The target is Holliday junction resolvase, or possibly one domain of it, an enzyme that cuts four-way DNA junctions. Its site spans a helix running from A116 to N128, neighbouring strands that carry F99, W101, Q111 and A113, and a loop that includes R103, G107 and S108.

Target sequence: MTGYASNRFRHNCSAKGCYYETLPDWTWMEKVFPRGIMPTDIDGMVELNSHFLFIEQKRAGVGLESGGQGLAMKRLSKLPGVTVVLFRPALTTPGGYQFLWIRDAKGSGWQDATLADFAVWLDLWCTNALSDSQAA

The starting design is a helical minibinder of 73 residues: SMSERVREVFSEEEYREMREHIAELIKELGADPRILLNFVRLYREYVSGESAKDFADLIIDILEELVEEAERQ

Every structure here is a prediction, and every binding outcome is inferred from those predictions without any measurement. Each round makes one or more swaps in the working design, the best so far, and is judged against it. The target residues discussed are all numbered above 80, so lower numbers always belong to the binder.

Round 1 tries A31->L/L42->G, and the design is predicted to bind worse. The binder's loop residue A31 lies against target D117, while L42 in helix 3 covers W101 and Q111. The variant cannot be placed reliably, so its contacts are unknown. Glycine removes a hydrophobic side chain and tends to loosen a helix, and leucine may crowd the loop, but neither can be blamed alone.

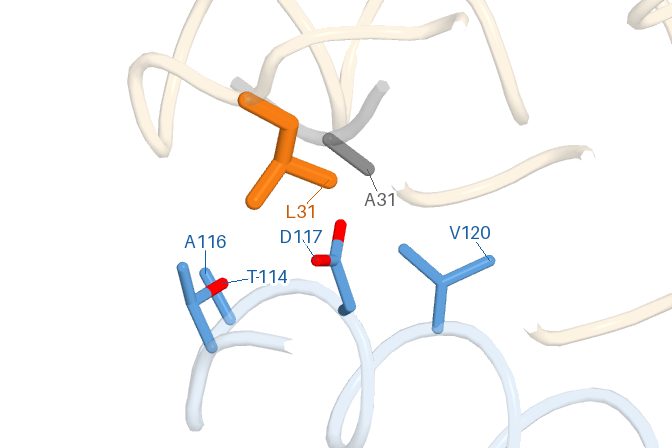
A31->L near target A116, D117 and V120, with the old side chain gray, the new one orange and the target's residues blue. Dashes in these pictures mark polar contacts in a single prediction; the description keeps to bonds found in a majority of the models.

Round 2, N38->Q, leaves predicted binding about the same. N38 in helix 3 only grazes target Q111. Glutamine offers the same amide on a longer arm, but the modelled pose is too uncertain to show whether it reaches anything. The starting sequence remains the working design.

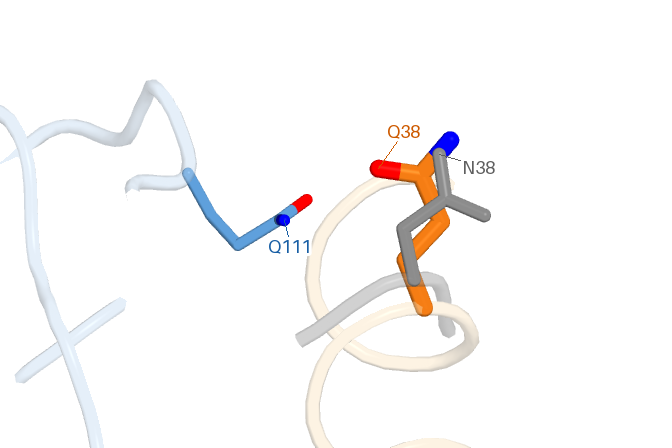
N38->Q beside target Q111.

In round 3, Y43->F makes no real difference to predicted binding. Y43 in helix 3 rests against target W101 and W121, whereas phenylalanine, lacking the hydroxyl, just brushes W121. Elsewhere, binder L36 reaches D117 and N38 hydrogen bonds to Q111, while F39 loses F118. These shifts may offset one another, and the swap is dropped.

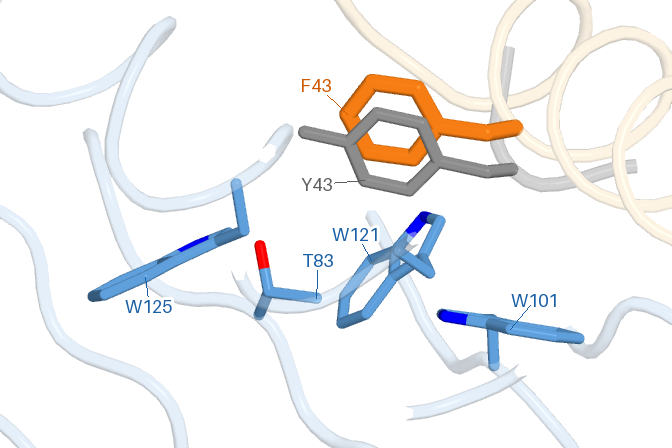
Y43->F among target T83, W101, W121 and W125.

With L36->A in round 4, the design is predicted to bind about as well as before. L36 in helix 3 meets target V120, and alanine removes most of that side chain. No dependable pose emerges, but the result suggests that leucine's full bulk is dispensable. L36 stays for now.

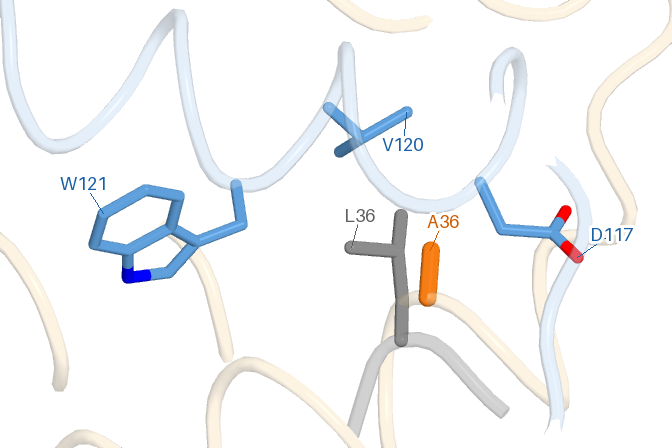
L36->A opposite target D117, V120 and W121.

Round 5 brings I35->Y, which is expected to bind worse. I35, early in helix 3, sits against target A113 and D117. A long, rigid ring may fit poorly where the compact isoleucine lies, though the variant's placement is too doubtful to confirm this. I35 is retained.

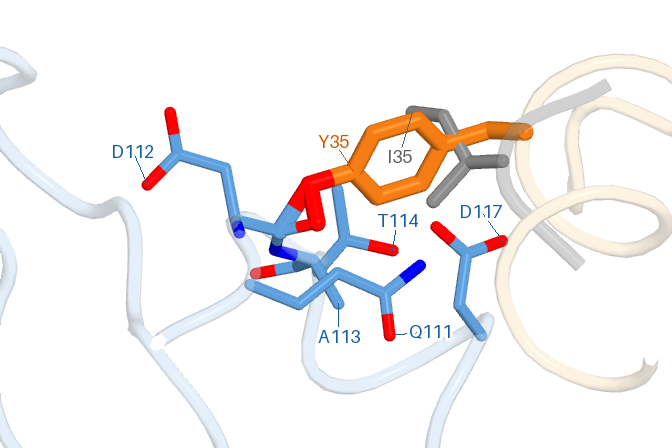
I35->Y near target Q111, A113 and D117.

Round 6 tests L36->V, and predicted binding is better. Where leucine touches target V120, valine touches both V120 and D117. Binder I26 also gains V120, A31 gains A116, and N38 hydrogen bonds to Q111, although Y43 loses W101 and F55 loses L124. A shorter side chain may let the binder settle against the target helix while keeping hydrophobic surface that alanine lacks. V36 enters the working design.

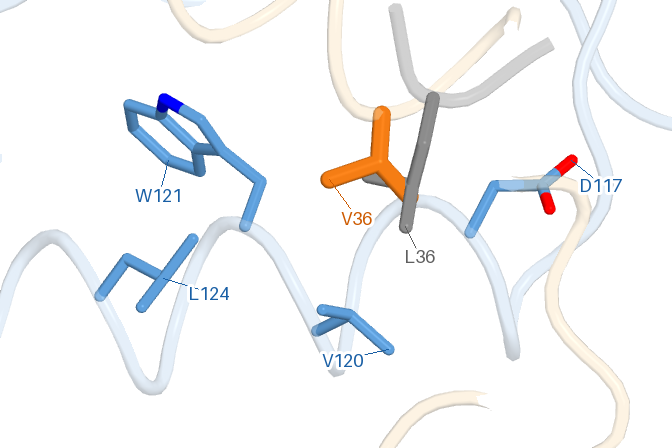
L36->V facing target D117, V120, W121 and L124.

After Y43->W in round 7, the design is predicted to bind far better. In the working design, Y43 now contacts target T83, W121 and W125 and hydrogen bonds to N128. Tryptophan gives up T83 and the hydrogen bond, lying against W121, W125 and N128. Its broad double ring probably covers the target's tryptophans more fully, a gain that would outweigh the lost polar bond. W43 is carried forward.

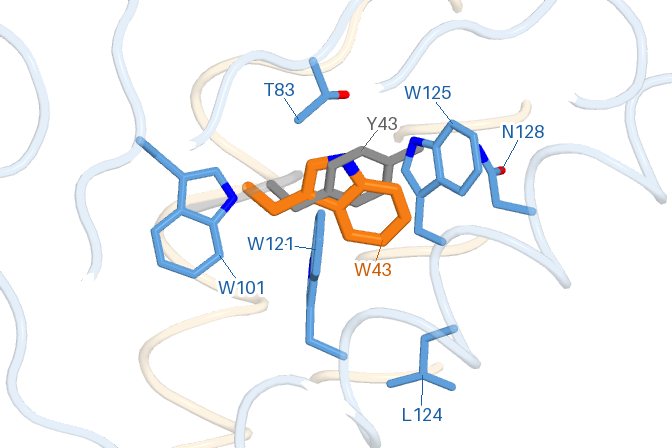
Y43->W with target T83, W121, W125 and N128.

Round 8 swaps Y46->R, with essentially no change in predicted binding. Y46, late in helix 3, contacts target W101 and R103 and hydrogen bonds to the backbone of G107. Arginine bonds to the backbone of I102 instead and still touches R103, but brings positive charge close to that positive residue. The new bond may merely compensate for the repulsion and lost contacts. Y46 stays.

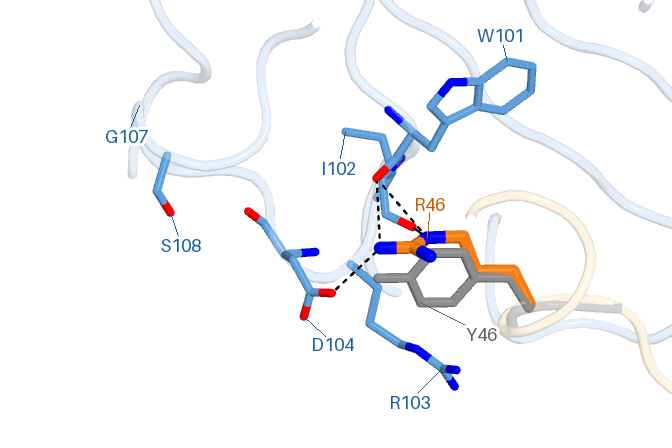
Y46->R by target W101, I102, R103 and G107.

Round 9 combines V36->M/I59->Y, and the variant is predicted to bind far worse. Methionine extends position 36 from target V120 to D117 and W121. In helix 4, tyrosine keeps I59's contact with L124 and adds T127. Nearby, binder F55 trades N128 for S131, and L29 and A31 both reach V120. The added contacts do not explain the loss. Either larger side chain might disturb the binder's seating, and both are discarded.

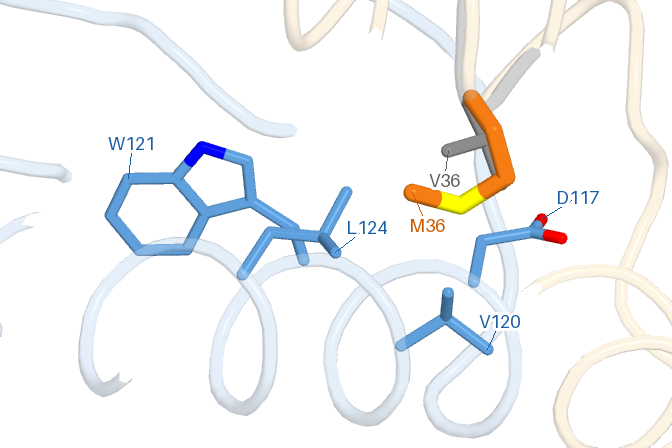
V36->M against target D117, V120 and W121.

For G30->I/I35->H in round 10, the prediction is much worse binding. Loop residue G30 has only a glancing contact with target A116, while I35 lies on A113 and D117. The variant has no trustworthy pose. Isoleucine may resist a turn that glycine makes easily, and histidine puts a polar ring in a hydrophobic residue's place. Their effects cannot be separated, and neither is kept.

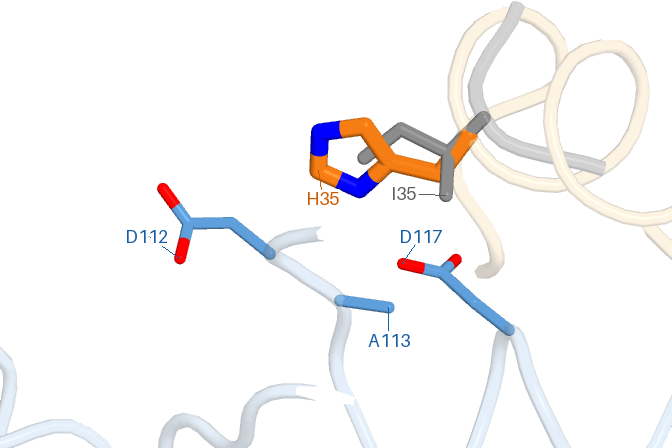
I35->H near target D112, A113 and D117.

Round 11, L29->M/F39->I, is predicted to bind much like the working design. At the end of helix 2, position 29 shifts from target A119 to A116 and V120. F39 in helix 3 nestles among F99, W101, A113, D117, F118 and W121, of which isoleucine retains W101, D117 and W121. Binder N38 also loses its bond to Q111. The contacts alone do not say why these losses cost so little. The pair is set aside.

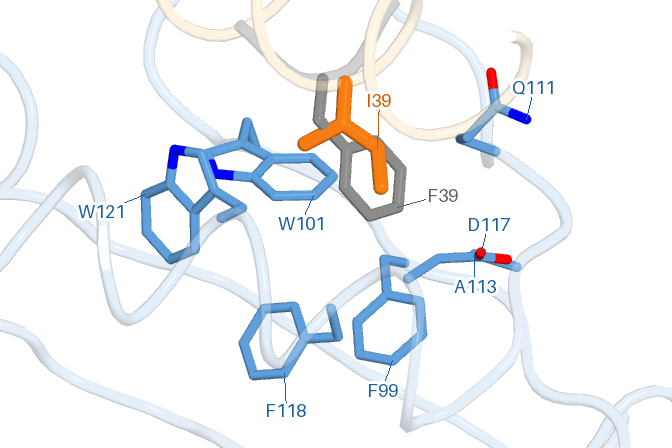
F39->I amid target F99, W101, D117, F118 and W121.

In round 12, F39->Y makes predicted binding worse. Tyrosine keeps target F99, W101, A113 and W121 and hydrogen bonds to the backbone of Q111, but loses D117 and F118. The hydroxyl probably displaces the ring, or costs more to bury in this largely hydrophobic pocket than its bond repays. F39 remains.

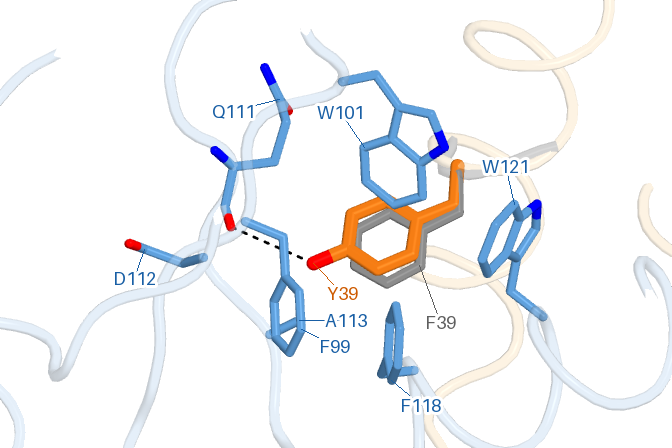
F39->Y among target F99, W101, Q111, F118 and W121.

Round 13 makes L42->I/Y46->M, a pair predicted to bind better. Isoleucine keeps L42's current contacts with target S108 and Q111 and adds W101. Methionine loses tyrosine's hydrogen bond to G107 but lies along W101, I102, R103, G107 and S108, with a backbone hydrogen bond to R103. A flexible, uncharged chain may follow this loop more comfortably than a ring, though this round cannot divide the credit. Both swaps join the working design.

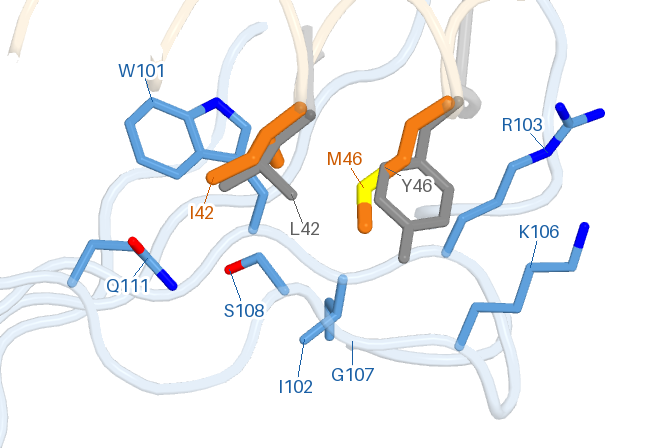
L42->I/Y46->M along target W101, R103, G107, S108 and Q111.

Round 14 applies W43->Y, and the design is expected to bind worse. Tyrosine still meets target W121 and W125, exchanging N128 for T83. This agrees with round 7 and supports the inference that the larger ring suits this patch. W43 is kept.

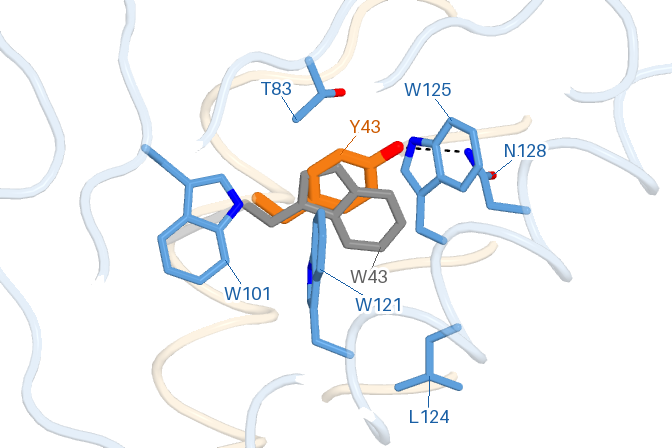
W43->Y beside target T83, W121, W125 and N128.

With W43->Y/M46->Y in round 15, predicted binding is far worse. Y43 makes the same contacts as in round 14. Y46 keeps methionine's partners and even adds hydrogen bonds to the backbones of target G107 and S108. Since the drop exceeds that from W43->Y alone, methionine appears preferable at 46, at least in this setting. Extra hydrogen bonds evidently do not guarantee a better prediction, and the working design stands.

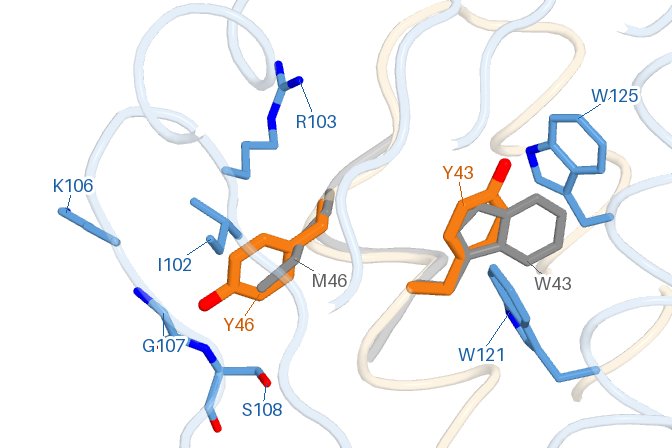
W43->Y/M46->Y with target R103, G107, S108, W121 and W125.

Round 16 tries F39->I alone, and predicted binding holds about level. Isoleucine touches target W101 and W121 while losing F99, A113, D117 and F118. Read alongside rounds 11 and 12, this suggests that the pocket cares more about a nonpolar occupant than an aromatic one. With nothing gained, F39 stays.

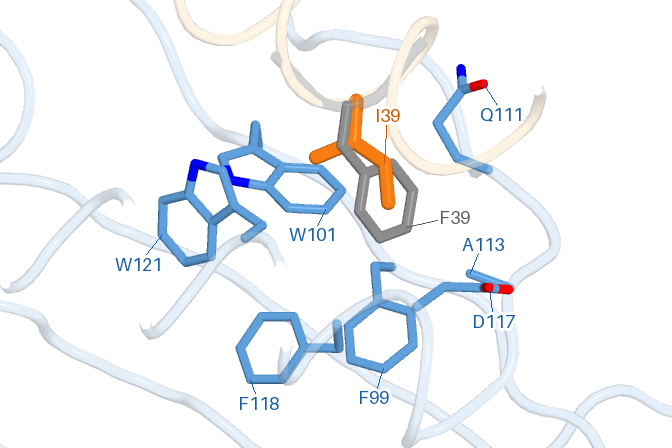
F39->I between target W101 and W121, with F99 and F118 nearby.

Round 17 gives W43->Q, which is predicted to bind worse. Glutamine contacts target W101 and W121 and hydrogen bonds to the latter, but leaves W125 and N128. Binder F39 also loses F99 and F118, and I42 loses W101, while H21 gains contact with D123. A slim polar chain seems unable to replace tryptophan's broad surface, so W43 remains.

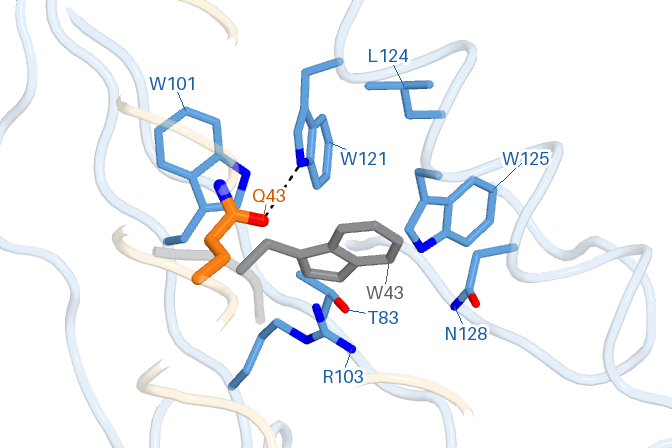
W43->Q near target W101, W121, W125 and N128.

For round 18, L25->I/N38->Y, the predicted result is worse binding. In helix 2, isoleucine keeps L25's contacts with target V120 and D123. Tyrosine leans on Q111 without N38's hydrogen bond, while binder I42 loses Q111 and M46 loses its backbone bond to R103. The ring may unsettle helix 3, but isoleucine's different branching could also matter. Neither swap is adopted.

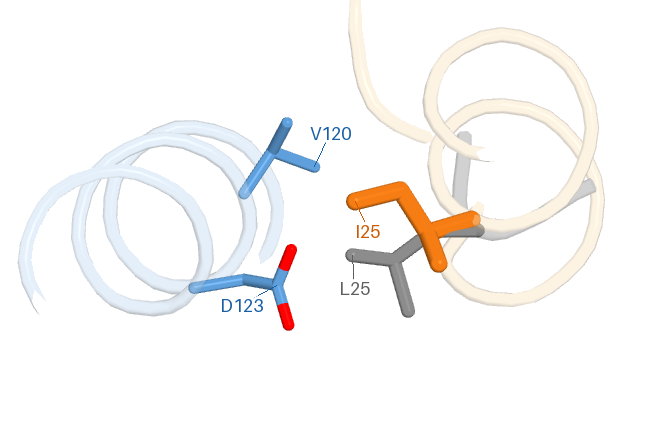
L25->I against target V120 and D123.

In round 19, M18->S/M46->W is modelled to bind worse. M18 in helix 2 skims target T127, and serine makes no lasting contact. Tryptophan at 46 keeps I102, R103, G107 and the backbone bond, gaining K106 but losing W101 and S108, while binder W43 picks up L124. The ring may be too bulky for the loop, or losing M18 may weaken the binder's own packing. Both swaps are dropped.

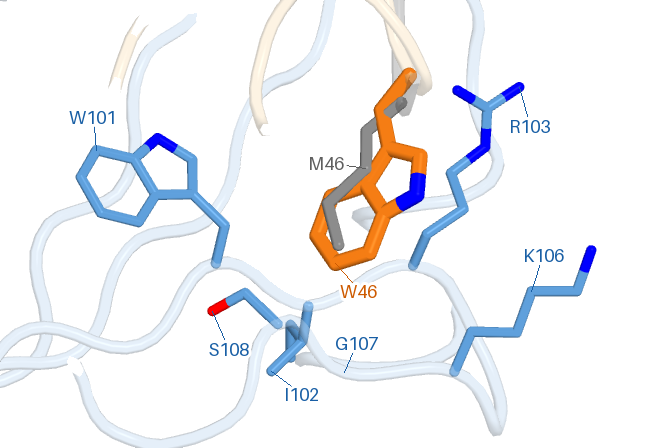
M46->W along target W101, R103, K106, G107 and S108.

The best design overall is the one from round 13, carrying L36->V/L42->I/Y43->W/Y46->M. It is predicted to bind far better than the start, and its interface is modelled with confidence.

Final sequence: SMSERVREVFSEEEYREMREHIAELIKELGADPRIVLNFVRIWREMVSGESAKDFADLIIDILEELVEEAERQ

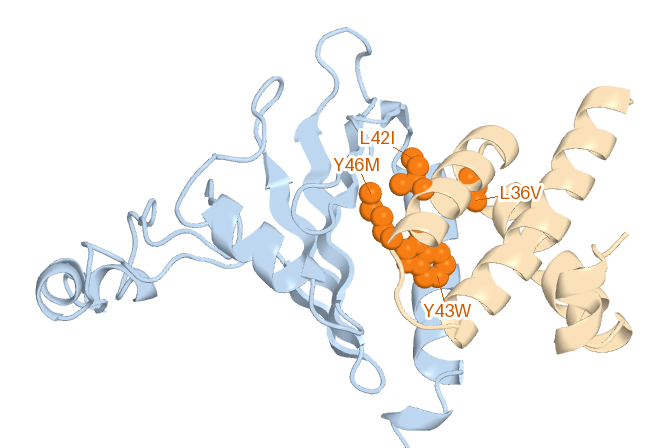
The whole final complex, with the target pale blue, the binder pale orange and the side chains that differ from the start as orange spheres.

For this target, the predictions favor a largely hydrophobic face on binder helix 3. The clearest preference is for tryptophan at 43, against target W121 and W125. Position 39 takes a nonpolar residue, phenylalanine or isoleucine, between W101 and W121. Valine suits 36 opposite V120, compact isoleucine suits 35 beside A113, and I42 with flexible M46 suits W101 and the adjoining loop. Around this core, binder I22, L25, I26, L29, F55 and I59 cover the target helix, while H21, the D32 backbone and N38 hydrogen bond to target D123, D117 and Q111 respectively, although most of these positions were not tested alone.

The predictions disfavor tyrosine at 35, 39 or 46 and giving up tryptophan at 43, and they show no benefit from a positive charge beside target R103. Larger residues at 30, 31, 36, 38 and 59 fared worse in paired swaps, which warrants caution without establishing blame. Overall, they favor well-fitted nonpolar side chains over added bulk or extra hydrogen bonds.